# A minibinder against an actinomycete short-chain dehydrogenase

The surface this binder covers is an exposed β-strand edge flanked by largely hydrophobic helices, on a short-chain dehydrogenase from Actinomycetes. The 81-residue minibinder pairs its first strand with that edge and lays a helix on either side. Every structure and binding effect here is computed, not measured.

Target sequence: MSIFSKVSLGRVDLTGYIAAKNGFEGLVRGLARELGPNNITINTVRPGSIEVPAEHTVVNDHAAMVRRQLDRQCIKRRGQPADVAAAVAFLLSPAAGFITGQALNVDGGWRLS

Starting binder: PPPPPLRPIAVVLFDDDDSEEEVEAMAKAIREEVLKLSPGLPKEGVERRIIPLNPGDSEEANEALLAKVDETLAKMAKAAQ

This is the structural model for those sequences.
Amino acid sequence: MSIFSKVSLGRVDLTGYIAAKNGFEGLVRGLARELGPNNITINTVRPGSIEVPAEHTVVNDHAAMVRRQLDRQCIKRRGQPADVAAAVAFLLSPAAGFITGQALNVDGGWRLS
Amino acid sequence: PPPPPLRPIAVVLFDDDDSEEEVEAMAKAIREEVLKLSPGLPKEGVERRIIPLNPGDSEEANEALLAKVDETLAKMAKAAQ
Repeated sequence: MSIFSKVSLGRVDLTGYIAAKNGFEGLVRGLARELGPNNITINTVRPGSIEVPAEHTVVNDHAAMVRRQLDRQCIKRRGQPADVAAAVAFLLSPAAGFITGQALNVDGGWRLS
Repeated sequence: PPPPPLRPIAVVLFDDDDSEEEVEAMAKAIREEVLKLSPGLPKEGVERRIIPLNPGDSEEANEALLAKVDETLAKMAKAAQ
């Protein structure tokens, strides 16, 4: 039985099968394949270092953490929830209706490769 | 019959060292910002279309994605009735 057939028959049976073959992105592509005929798109957004208020109280050396994150990325500011939301809103809009099974890094250029 | 309406799903994949509480707080903040950018979308529609995930290992992340997608599809079917 192909991965494609298992995706169309049930959700629980797919996890070990798809994970063994293609990992998480393979699972998303399989779901995109199954769901596409019903005009359902599925895409992944991967946030980078995003600033949250709680980090100031739980991180031992916050200034050092910020420096390390900024050293790793190209755009030299901390991301905000609004940065991620812009990409998500686009992917949830009709303008993105031909995009499915894809992954988009929203990380200021941290994960270039 | 008319073609099915577009129903997009966005999976937001967080780092595996984020706690469940951090993931939920960030997901809430992202949903709120999405609602500001998309004022024509109902809040419940946005909430069911954004799936936040914290990947533990690859099998755990895959199981979580499948469970959330099934939940989302069930809610979409219920809303159409």

Each step mutates the binder's working design, the best version so far.

## The flanking helices and the strand's entrance

Is predicted binding preserved with R7Q and E33W? Yes, essentially, and the working design stands. Gln7 loses arginine's hydrogen bond to target Asn38 but keeps the backbone pairing with target Asn39 and Thr41, which needs no particular side chain. Trp33 adds target Pro81 to its contacts without evident benefit.

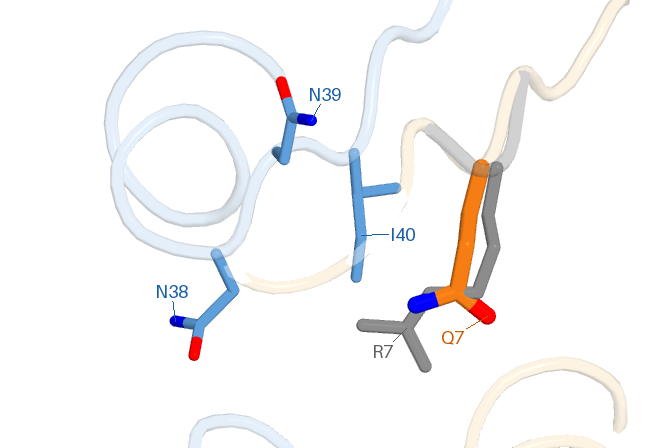
R7Q beside target Asn38, Asn39 and Ile40, with the old side chain gray, the new orange and the target blue. Throughout, dashed lines are the polar contacts of just the one model drawn; the discussion ignores those that don't recur across predictions.

With A64E and D70E, which way would predicted binding move? Probably nowhere, so neither is kept. Position 64 has no stable target contact either way, and Glu70 gives up aspartate's contact with target Arg11, apparently a dispensable one.

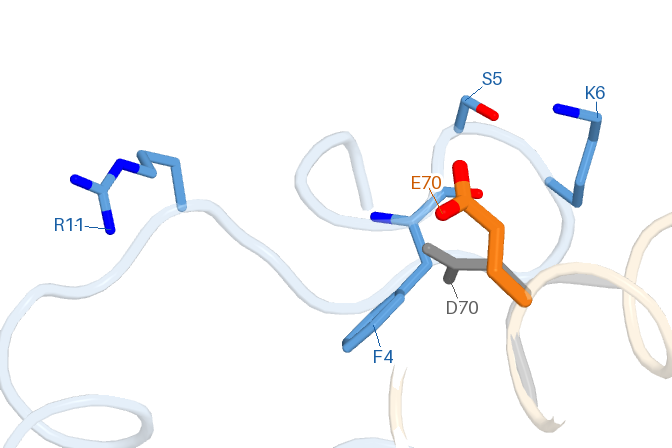
D70E with target Phe4, Ser5, Lys6 and Arg11.

Is the binder predicted to be better or worse after P4V, A29M and L66M? About the same, and the working design stays. Val4 retains the backbone hydrogen bond to target Asn39. The flexible methionines reach further, Met29 to target Val52 and Met66 to target Leu31, without a net gain.

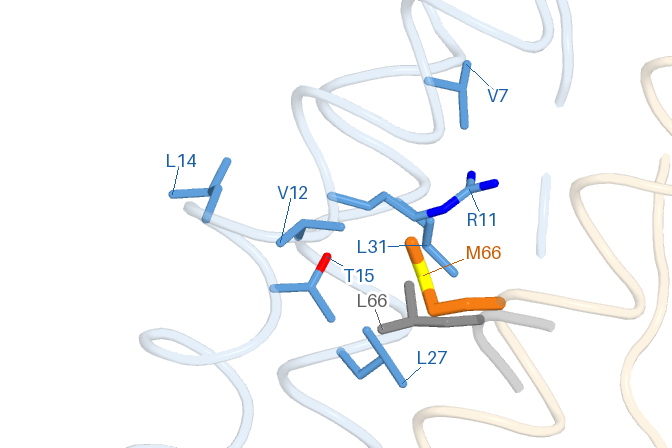
L66M with target residues including Leu27 and Leu31.

## The paired strand and its neighbors

What is the predicted verdict on L6I, V11Y and L37V: tighter, looser or the same? Looser, so they are dropped. Tyr11 extends beyond target Ile42 to Leu9 and Phe24, and the binder shifts, perhaps to accommodate the ring. Ile6 trades target Pro94 for Thr41, while the shorter Val37 only grazes target Ala89.

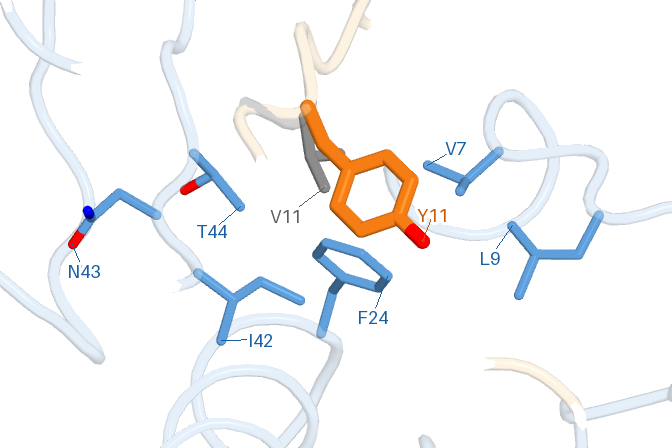
V11Y with target residues including Leu9, Phe24 and Ile42.

How do L6E, L13I and E33L affect predicted affinity? It decreases, and they are discarded. Ile13 keeps leucine's contacts, and Leu33 adds target Pro81. Glu6, however, leaves target Pro94 and Gly97, and the binder's Pro4 and Arg7 lose contact with target Asn38. A charge may suit this nonpolar contact poorly.

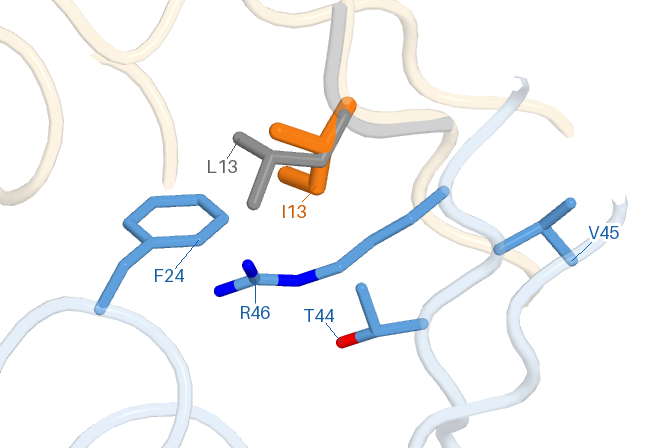
L13I with target Phe24, Thr44, Val45 and Arg46.

With D70E and K78A, does the modelled hold on the target change? Not really, and neither is adopted. Glu70, in the binder's third helix, merely brushes the target around Arg11, and position 78 has no lasting contact before or after.

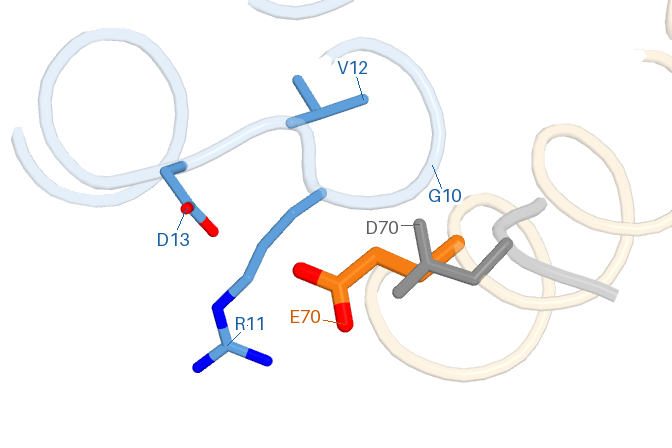
D70E with target Gly10, Arg11, Val12 and Asp13.

## Around target Phe24 and the strand edge

Is predicted binding preserved with P52F and A61L? Preserved and improved, and both enter the working design. In the third helix, Ala61 scarcely reached target Phe24, whereas Leu61 rests against its ring. That added hydrophobic burial is a plausible cause. Phe52 makes no stable target contact, but could contribute through the binder's fold.

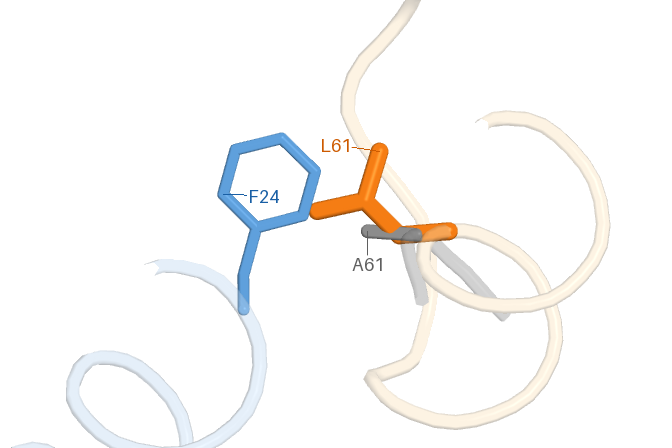
A61L beside target Phe24.

Where would L6V, S19N and L61I take predicted binding? It most likely stays flat, so Leu61 remains. Ile61 still meets target Phe24, suggesting that either aliphatic side chain serves. Val6 keeps target Gly97 and exchanges Asn39 and Pro94 for Thr41. Asn19, like serine, only skims target Val58.

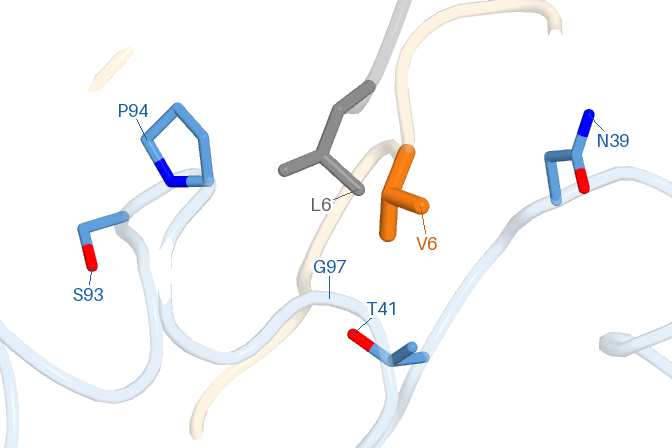
L6V with target Asn39, Thr41, Ser93, Pro94 and Gly97.

Is the binder predicted to fare better or worse after P8S, V11I and L73F? Far worse, and all are dropped. Ser8 gains a hydrogen bond to target Thr41, Ile11 reaches target Phe24, and Phe73 reaches target Ile40. Yet the binder shifts, its Leu13 losing Phe24 and its Ile9 losing Ile40. The larger side chains may be displacing their neighbors.

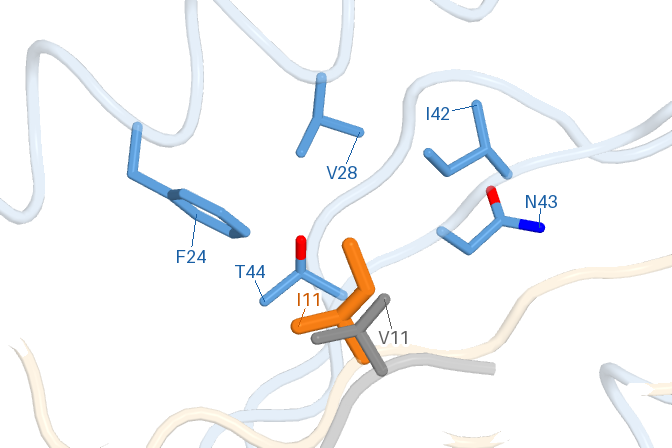
V11I with target residues including Phe24 and Ile42.

Do A10L, D16E and I50R make predicted binding tighter, looser or the same? Much looser, so none is kept. Ala10 touched target Leu92; leucine also presses on target Asn43, Val45, Val88 and Leu91, and the binder moves. Arg50 abandons isoleucine's contacts with target Val88 and Leu92. Crowding and a charge at this greasy patch are both suspects, while position 16 stays off the target.

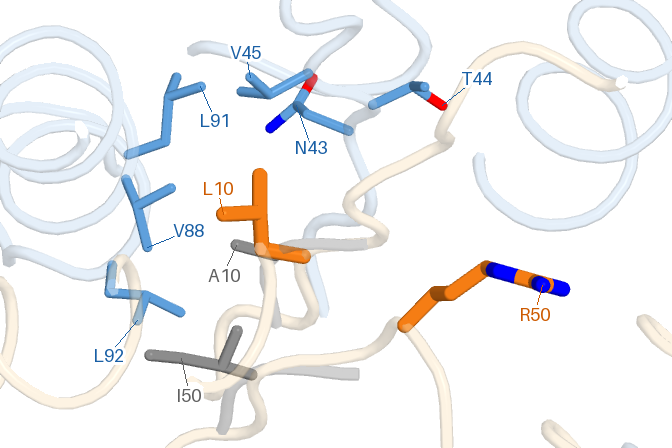
A10L and I50R with target residues including Val45, Val88 and Leu92.

## The periphery and the helix faces

What do P1S and D70E do to predicted affinity? Nothing discernible, and the working design is unchanged. Position 1 remains clear of the target. Glu70 now touches target Phe4, and its changing partners suggest it has no settled role.

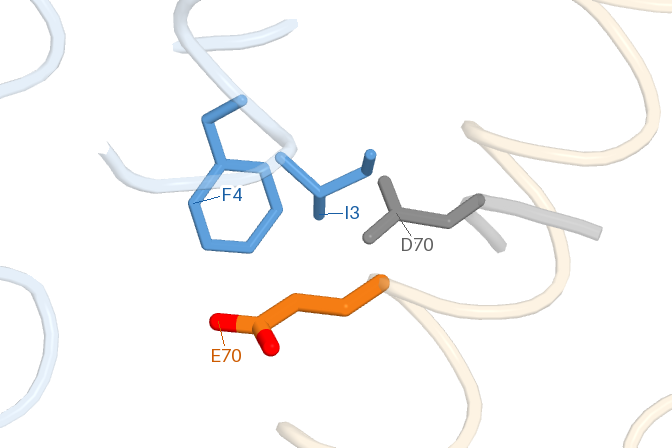
D70E with target Ile3 and Phe4.

Does the modelled binder hold on differently with L13F and L66R? Yes, it loses some hold, and both are set aside. Phe13 keeps target Phe24 and adds Arg46, but Arg66 forfeits leucine's contacts with target Leu27 and Leu31. Since methionine was tolerated at 66, lost hydrophobic contact is a reasonable explanation, though Phe13 may share the blame.

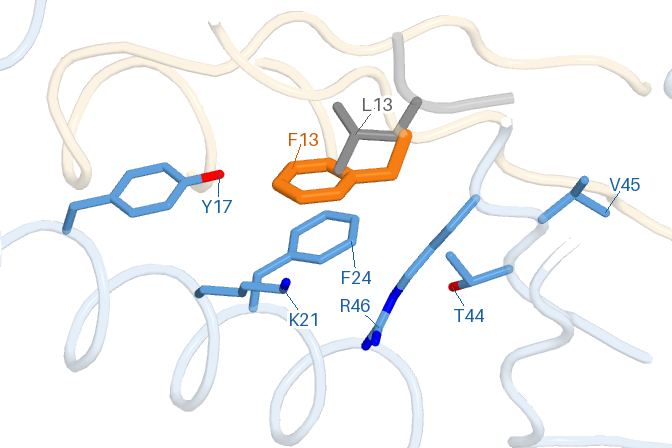
L13F with target residues including Phe24, Val45 and Arg46.

Is predicted binding preserved with A25F and M26V? Yes, essentially, though neither is carried forward. In the first helix, Phe25 adds target Pro53 to Val52, while the shorter Val26 keeps target Ile50 but loses Val52. The gain and loss may cancel.

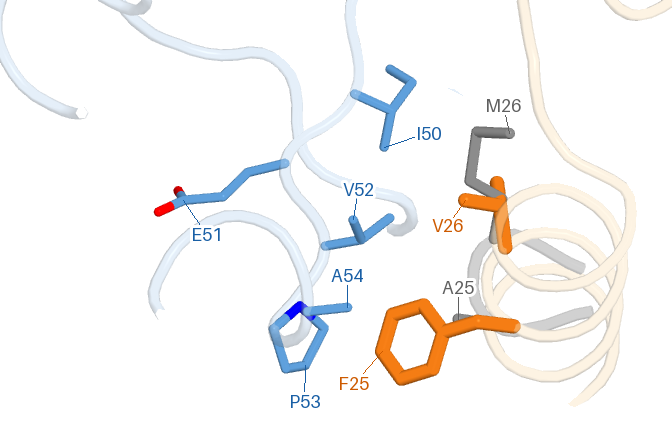
A25F and M26V with the target segment from Ile50 to Ala54.

## The strand's far end and the loop beyond

Given A10T, V12F and P55H, which way would predicted binding move? Sharply downward, so they are discarded. Thr10 leaves target Leu92 and Phe12 leaves target Pro47, both meeting target Val45 and Val88 as the binder shifts. This again suggests little spare room along the strand. Position 55 has no stable target contact either way.

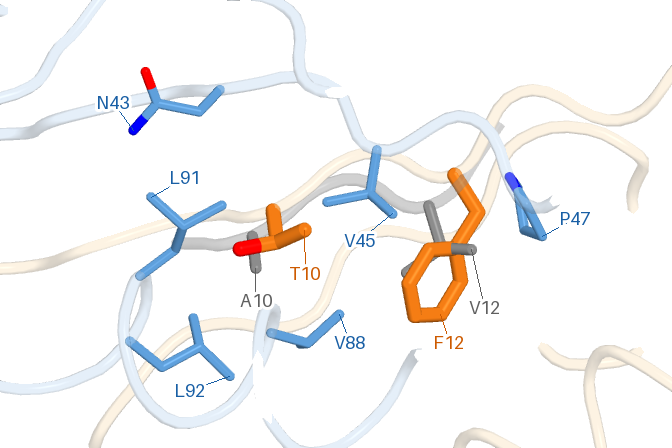
A10T and V12F with target residues including Val45, Pro47, Val88 and Leu92.

Is the binder predicted to be better or worse after D15S, P42S and D70E? Better, and all three join the working design. Ser15 loses aspartate's contact with target Trp110 and its salt bridge to target Arg111, while the binder's Asp17 gains a salt bridge to target Arg72. Positions 42 and 70 have no stable target contact. The loop may sit more favorably, but the contacts do not clearly explain the gain.

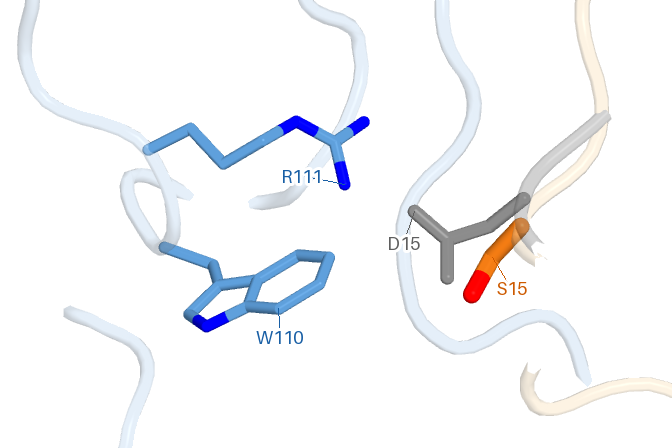
D15S with target Trp110 and Arg111.

What is the predicted verdict on V12M, L61Y and V69F? Looser, so the working design stands. Met12 spreads from target Pro47 onto Val45, Val84 and Val88. Tyr61 leaves target Phe24 for Ser5 and Val7, while Phe69 moves from target Leu31 to Phe24, Leu27 and Val28. The binder shifts and its Asn62 and Leu65 lose target Leu27, consistent with too much bulk.

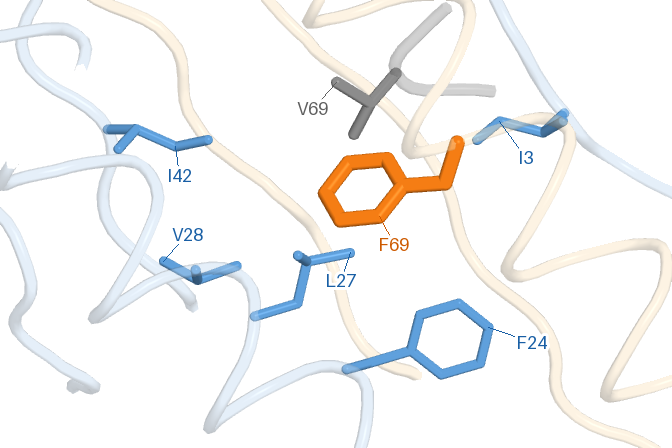
V69F, with the old binder laid onto the new pose, near target residues including Phe24, Leu27 and Val28.

## What this target wants

The best design carries D15S, P42S, P52F, A61L and D70E. It is predicted to bind far better than the start, with a confidently modelled interface.

Final binder: PPPPPLRPIAVVLFSDDDSEEEVEAMAKAIREEVLKLSPGLSKEGVERRIIFLNPGDSEELNEALLAKVEETLAKMAKAAQ

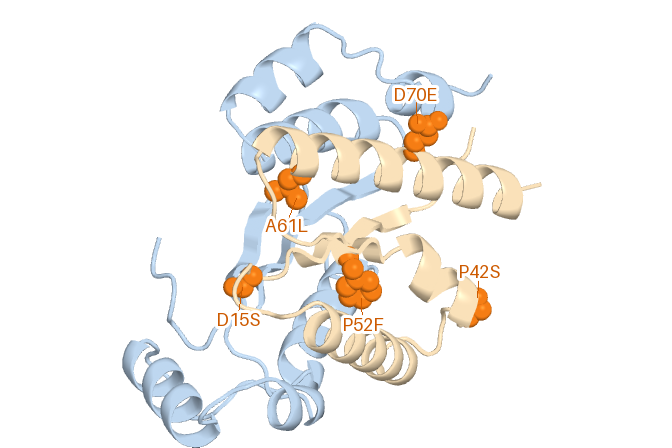
The final complex, with the target pale blue, the binder pale orange and side chains that differ from the start as orange spheres.

The predictions favor backbone pairing between binder residues 7, 9, 11 and 13 and target Asn39, Thr41, Asn43 and Val45, with compact side chains at Ala10, Val11 and Val12. Every variant enlarging one of these three shifted the binder and fared worse, although each carried other mutations.

On one flank, the models favor aliphatic residues at 13, 61, 65 and 66 against target Phe24, Leu27 and Leu31. On the other, binder Ile30, Val34 and Ile50 together cover target Ala85, Val88 and Leu92. Beyond the strand, the favored loop has Ser15, with Asp17 bridging to target Arg72.

The predictions argue against charges at binder positions 6, 50 and 66, and against bulk added where the surfaces already meet. Extra contacts repeatedly bring no predicted gain, especially when they come with a displaced binder.